The binder covers a patch on the PTS glucose transporter subunit IIA of Corynebacterium where strands rich in nonpolar side chains are bordered by loops and helices bearing polar and charged groups.

Target sequence: MNAALAGAATGTRTERSTDSPAAQPQDHGPLEVRAPIPGTVIPLSQVEDKTFASETVGRGLAIRPEQGVLEAVAPVSGRIMQLFPHAFAIMTDDRIGVLVHLGIDTVELNGQGFTVHAAKGDHVVQGQPIVTYDVPAVAAAGRPTTVPVVVMDSRRMEITMASEPAENESVTTMRPLFSVEKPTPRG

Starting design, a 64-residue minibinder: MREEMKERIRRFWREGGDFEESLVPDPGRFSENEIEFLFEIADEPLTEEEFERKLEEYLDRLEQ

Modelled complex:
Amino acid sequence: MNAALAGAATGTRTERSTDSPAAQPQDHGPLEVRAPIPGTVIPLSQVEDKTFASETVGRGLAIRPEQGVLEAVAPVSGRIMQLFPHAFAIMTDDRIGVLVHLGIDTVELNGQGFTVHAAKGDHVVQGQPIVTYDVPAVAAAGRPTTVPVVVMDSRRMEITMASEPAENESVTTMRPLFSVEKPTPRG
Amino acid sequence: MREEMKERIRRFWREGGDFEESLVPDPGRFSENEIEFLFEIADEPLTEEEFERKLEEYLDRLEQ
Repeated sequence: MNAALAGAATGTRTERSTDSPAAQPQDHGPLEVRAPIPGTVIPLSQVEDKTFASETVGRGLAIRPEQGVLEAVAPVSGRIMQLFPHAFAIMTDDRIGVLVHLGIDTVELNGQGFTVHAAKGDHVVQGQPIVTYDVPAVAAAGRPTTVPVVVMDSRRMEITMASEPAENESVTTMRPLFSVEKPTPRG
Repeated sequence: MREEMKERIRRFWREGGDFEESLVPDPGRFSENEIEFLFEIADEPLTEEEFERKLEEYLDRLEQ
């Protein structure tokens, strides 16, 4: 029963150290940004908000989420720099800020459709649940449900980004979404 | 317009105390111009006088 599903599920124990934790104190390898929710990848130019579509906030991708009540997880490990019911930003130890924005114009829902599981200033690990996103509720309120995932201020940074999934490809939570190569550490 | 921008940016700068070294603008709350300025100043600890000077210089640039 339980253990067969959850525990066996996961032989999670066998590989856990090969994945996330080993990546945290990196030797300056690329930062891997993982999908915070499942859905279909689209380019930022298709987002219905000009600050995202123009990349003024940053470069990245967007996800058209699956239907259902989803857990939006931390796409990177780091410290939560900002947290609203509809959006959160995490700063990595290498000072790369990653923003996840749940839906468009969703601030106007006053938190309806979202349940927050963390707080500003928290340290989080990649994959940790941050906000529960009720996609059907947001859609029923007439708001686009699209989720931009961007590296903040990346147009002004000397970073190299490489996307992993193709446009219109389906991704699951924690699928590698894109990588970011940080510039030489500043002295 | 100019005074409105200044008030929005000041309010956010003063409220960003938890992460003084990096301001994280929320695109749902700021215009493109405001976001650009907030990113420009995010890497530096600024006194209030230095912040005001940078704010005026940025806004002068926008009026072109």

Every structure and every shift in binding described here comes from a computational model judging predicted interfaces, with nothing measured. Each variant is made from the current lead, initially the starting design, and all changes are in the binder.

The first variant has methionine in place of Pro27, a loop residue with no assignable contacts because the starting design has no reliable placement on the target. The predicted effect is negative. The variant cannot be placed either, so contacts offer no explanation.

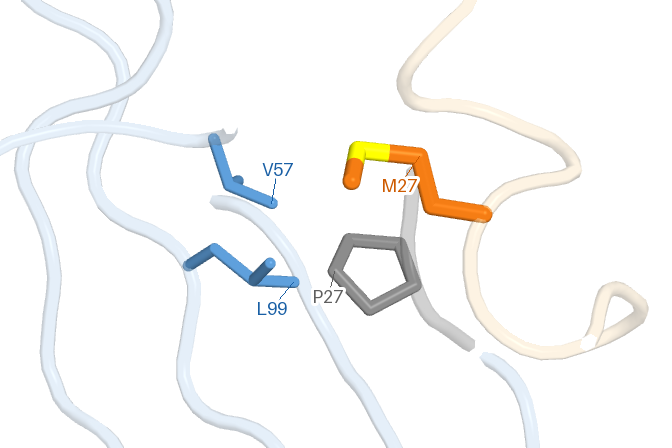
Methionine in place of Pro27 near target Val57 and Leu99, with the old side chain overlaid in gray, the new one orange and target residues blue. Dashes in these pictures mark polar contacts in a single prediction; a bond that most other predictions lack is treated as absent in the text.

Next come tyrosine in place of Phe19 and aspartate in place of Glu21 in helix 2, arginine in place of loop residue Asp26, and aspartate in place of Glu36 in helix 3. None has a known partner. Together the changes are predicted to weaken binding, and the placement remains uncertain.

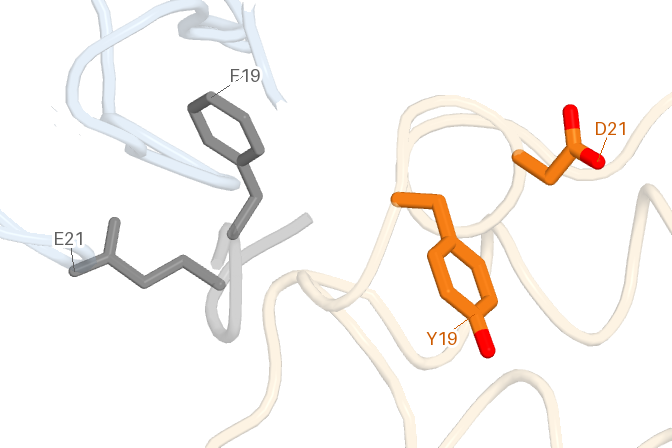
Overlay of tyrosine in place of Phe19 and aspartate in place of Glu21, with no target residue close enough to draw.

Threonine in place of Asp43 removes a negative charge from a loop whose contacts are unknown. This variant is predicted to bind worse, with no dependable model of the complex to say why.

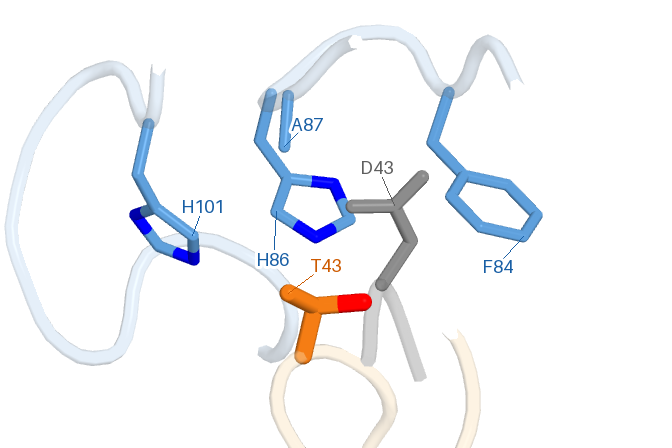
Overlay of threonine in place of Asp43, with target Phe84, His86, Ala87 and His101.

Another variant combines arginine in place of Glu15 in helix 1, aspartate in place of Glu21, glutamate in place of Phe39 in helix 3, and asparagine in place of Asp43, all without established contacts. The set is predicted to impair binding. Its position on the target is unresolved, and no single change can be blamed.

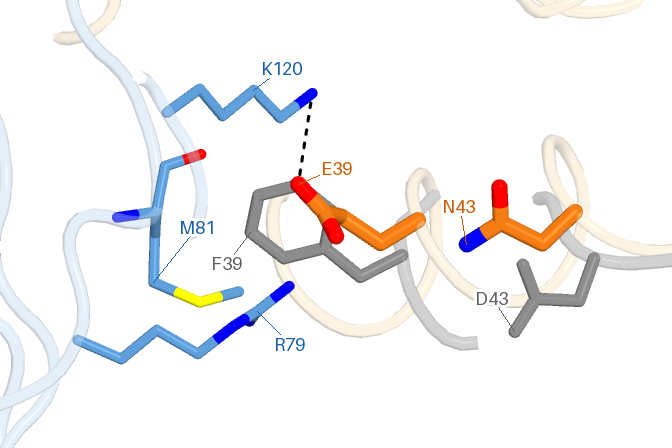
Overlay of glutamate in place of Phe39 and asparagine in place of Asp43, with target Arg79, Met81 and Lys120.

Tyrosine in place of Phe30 and tryptophan in place of Glu32 alter the entry to helix 3, where partners are likewise undefined. The predicted effect is negative. The added aromatic bulk yields no trustworthy placement, and the starting design remains the current lead.

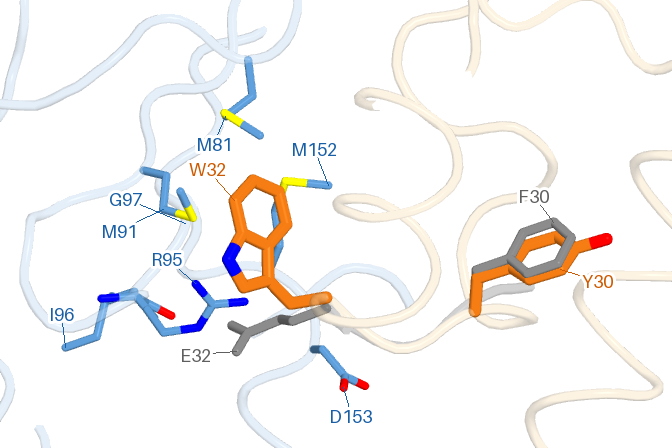
Overlay of tyrosine in place of Phe30 and tryptophan in place of Glu32, with target residues including Met81, Met91 and Met152.

The next pair is methionine in place of Val24 in helix 2 and tyrosine in place of Phe39, neither with known contacts. It is predicted to strengthen binding greatly, and this variant becomes the current lead. A defined interface appears, with Met24 resting on target Gln82, Phe88, Ala89, Leu99 and Met152. Tyr39 lies against target Val57, Met152 and Asp153 and hydrogen bonds to the backbones of Val57 and Asp153, while its own backbone bonds to target Arg156. The new hydroxyl may fix the binder's orientation while methionine covers nonpolar surface, but their contributions are not separated.

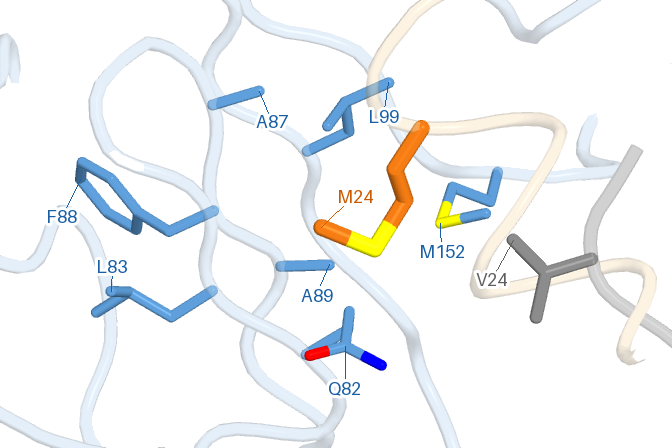
Overlay of methionine in place of Val24, with target residues including Gln82, Phe88, Leu99 and Met152.

Alanine in place of Pro25 alters a helix 2 residue that touches target Phe84 and makes backbone hydrogen bonds to target His86 and His101. The change is predicted to improve binding and is kept. Ala25 retains the Phe84 and His86 contacts but not the His101 bond. Elsewhere Met24 reaches target Met81, Pro27 meets target His101, and Tyr39 leaves target Met152. Removing the rigid proline ring may let this segment settle more comfortably.

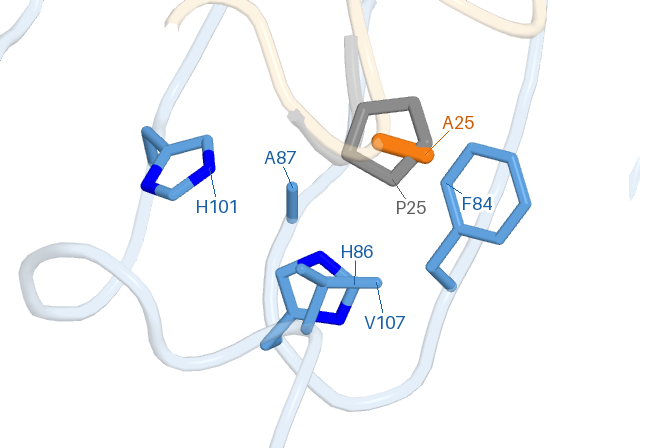
Alanine in place of Pro25, with target residues including Phe84, His86 and His101.

One variant carries valine in place of Ala25, alanine in place of both Pro27 and Gly28, and methionine in place of Tyr39. In the current lead, Ala25 meets target Phe84 and His86, Pro27 lies on target Phe52, Val57 and His101, and Gly28 grazes target Asp49 and Thr51. Tyr39 bonds to target Val57, Asp153 and Arg156. The predicted effect is strongly negative, and the binder can no longer be placed reliably. Losing the tyrosine's hydrogen bonds or reshaping the loop could each be responsible.

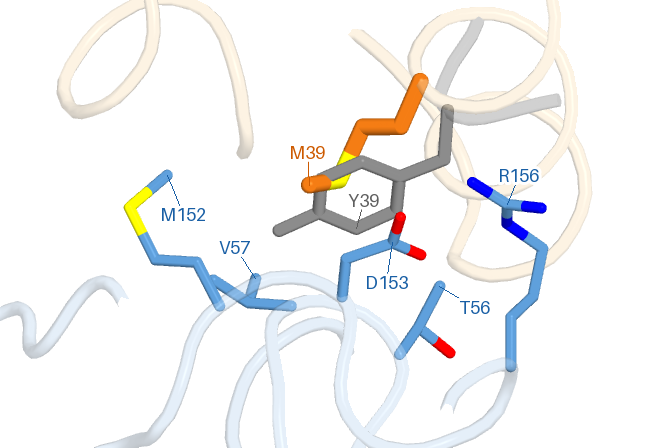
Overlay of methionine in place of Tyr39, with target residues including Val57, Asp153 and Arg156.

Isoleucine in place of Glu32, which rests on target Thr51 and Thr56, comes with phenylalanine in place of Tyr39, the partner of the target's Val57 and Asp153 backbones. This variant is predicted to bind far worse. The binder sits differently: Ile32 meets target Met81, Met91 and Gly97 and bonds through its backbone to target Asp153, while Phe39 touches target Met81. The missing hydroxyl is a plausible cause, although the isoleucine may contribute.

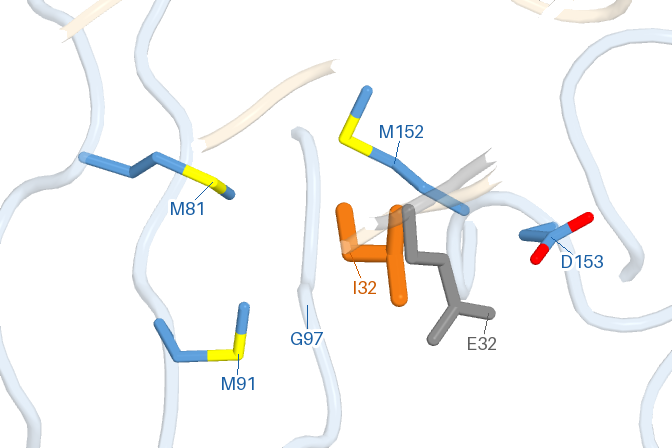
Overlay of isoleucine in place of Glu32, with target residues including Met81, Met91, Gly97 and Asp153.

Phenylalanine in place of Met24 is paired with leucine in place of Pro27. The methionine contacts target Met81, Gln82, Ala89, Leu99 and Met152, and the proline target Phe52, Val57 and His101. The pair is predicted to impair binding severely, leaving no credible placement. The rigid ring may fit poorly at position 24, or the loop may depend on proline for its shape.

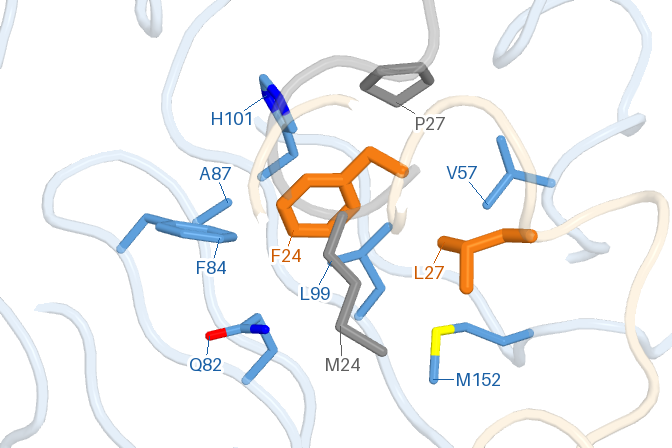
Phenylalanine in place of Met24 and leucine in place of Pro27, with target residues including Val57, Phe84 and Leu99.

Next are lysine in place of Glu20, leucine in place of Glu32, arginine in place of Glu36 and tyrosine in place of Glu40. Glu32 lies on target Thr51 and Thr56, while the others only brush the target: Glu20 at Met81, Glu36 at Thr56 and Arg155, and Glu40 at Arg156. The combination is predicted to weaken binding. Leu32 keeps both threonine contacts and the other new residues stay peripheral. Among other shifts, Glu21 gains a hydrogen bond to target Gln82 and Pro27 loses target Val57. Making the binder more positive near the target's arginines may be unfavorable.

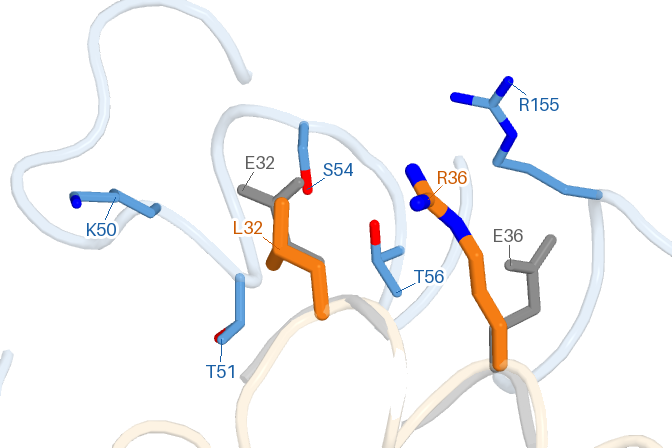
Leucine in place of Glu32 and arginine in place of Glu36, with target residues including Thr51, Thr56 and Arg155.

Alanine in place of Ile35 shortens a helix 3 side chain that leans on target Thr51 and Thr56. The predicted effect is negative. Ala35 hardly reaches either threonine, and Glu32 loses target Thr56. New backbone hydrogen bonds from Ala25, Gly28 and Phe30 to target His101, Asp49 and Thr51, respectively, apparently do not repay the lost packing.

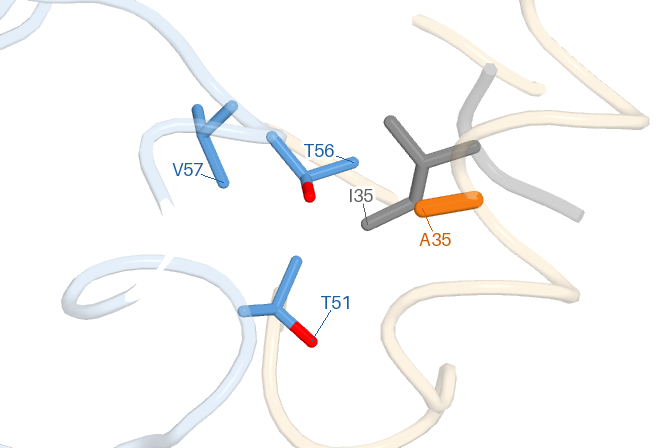
Alanine in place of Ile35, with target Thr51, Thr56 and Val57.

Isoleucine in place of Glu20 accompanies valine in place of Met24, which restores the starting residue there. Glu20 skims target Met81, while Met24 contacts target Met81, Gln82, Ala89, Leu99 and Met152. The variant is predicted to bind better and becomes the current lead. Ile20 meets target Met152, Val24 nestles among target Gln82, Phe84, Ala87, Phe88, Leu99 and Met152, and Glu40 reaches target Arg156. Branched nonpolar side chains seem to suit this greasy patch, though neither change is tested alone. Since methionine is dispensable here, Tyr39 looks the likelier source of the earlier large gain.

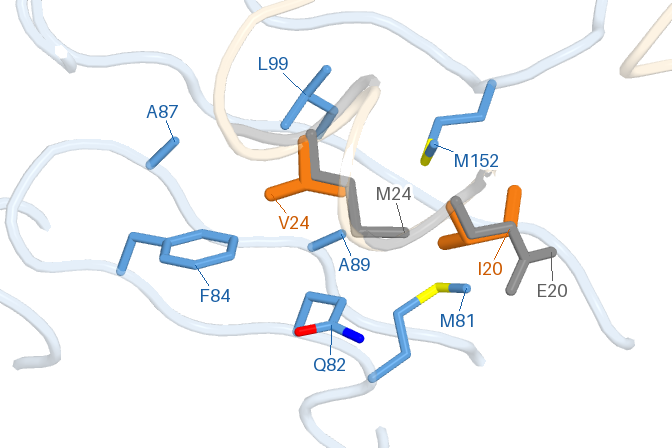
Isoleucine in place of Glu20 and valine in place of Met24, with target residues including Phe84, Leu99 and Met152.

Leucine in place of Glu32 is now tried alone, where the glutamate touches target Ser54 and Thr56. Predicted binding is essentially unchanged, so the current lead stays. Leu32 keeps those contacts and adds target Lys50 and Thr51. The extra packing may be offset by losing a negative charge near the lysine.

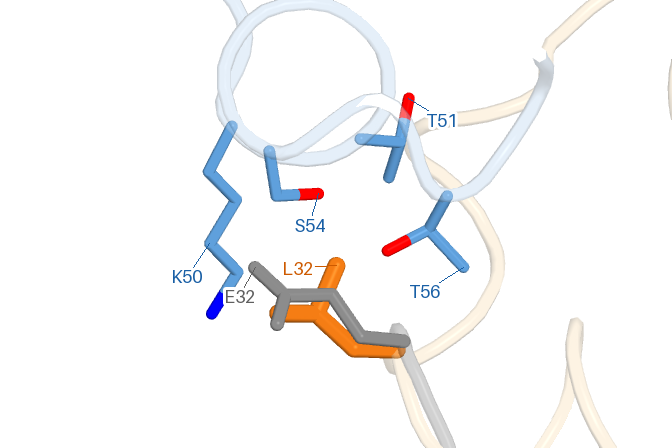
Leucine in place of Glu32, with target Lys50, Thr51, Ser54 and Thr56.

Another variant has phenylalanine in place of Val24, which occupies the patch around target Leu99, and arginine in place of Ala25, which touches target Phe84 and bonds to target His86. These changes are predicted to weaken binding sharply. Phe24 keeps most of valine's partners and takes over the backbone bond to His86, while Arg25 lies on target Phe84 and Val107. Glu21 loses target Gln82, and Asp26 moves away from target Val107 and the like-charged Asp105. The larger side chains may push their neighbors out of position.

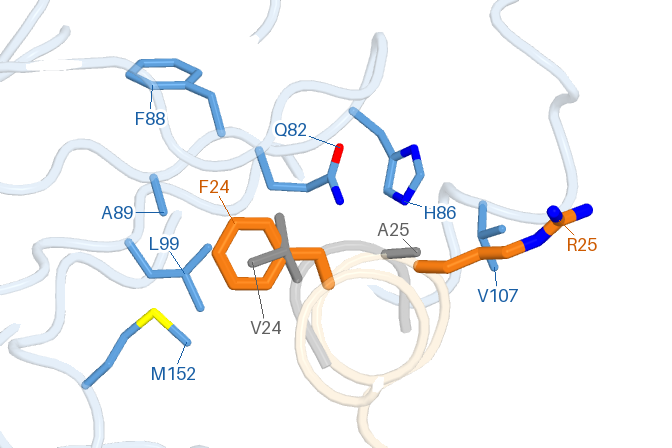
Phenylalanine in place of Val24 and arginine in place of Ala25, with target residues including His86, Leu99 and Val107.

Serine in place of Met1, threonine in place of Ser31 and phenylalanine in place of Leu38 are combined with leucine in place of Glu32. Of the old residues, only Glu32 steadily touches the target, at Ser54 and Thr56. The predicted effect is positive, and all four changes are kept. Leu32 rests on target Lys50, Thr51 and Thr56, the other three make no lasting contact, and Glu40 loses target Arg156. Because leucine alone is about neutral, the contacts do not explain the gain.

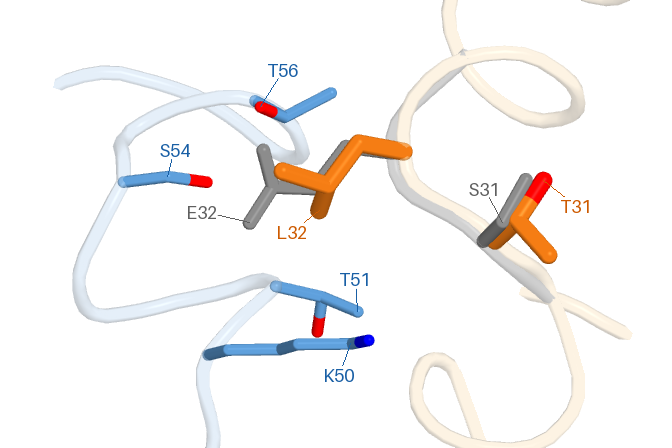
Leucine in place of Glu32 and threonine in place of Ser31, with target Lys50, Thr51, Ser54 and Thr56.

This variant is the best overall, with a confidently modelled interface, and is predicted to bind far better than the starting design. It differs from the start by Ser1, Ile20, Ala25, Thr31, Leu32, Phe38 and Tyr39.

Final sequence: SREEMKERIRRFWREGGDFIESLVADPGRFTLNEIEFFYEIADEPLTEEEFERKLEEYLDRLEQ

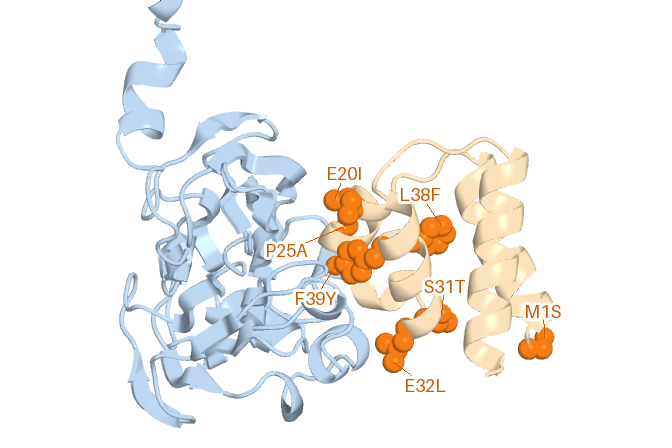
The whole final complex, with the target pale blue, the binder pale orange and side chains that differ from the start as orange spheres.

The predictions favor a binder that covers the target's nonpolar strands with compact side chains and hydrogen bonds to the loops beside them. In helix 2, that means valine at position 24 against target Phe84, Leu99 and Met152, with isoleucine at 20 also reaching Met152. Alanine is preferred to proline at 25, where the backbone bonds to target His86. Glu21 on target Gln82 and Phe84, Leu23 on target Val57, and Pro27 on target Thr51, Phe52 and Val57 extend the interface. In helix 3, the predictions favor tyrosine at 39, bonding to the backbones of target Val57 and Asp153, and a substantial nonpolar side chain such as isoleucine at 35, over target Thr51 and Thr56. Position 32 accepts glutamate or leucine.

The predictions disfavor trimming Ile35 to alanine. They also argue against phenylalanine at 24, bulkier residues at 25, replacing Pro27, removing the hydroxyl of Tyr39 and making the acidic edge more positive, although at the defined interface each of these is seen only alongside other changes.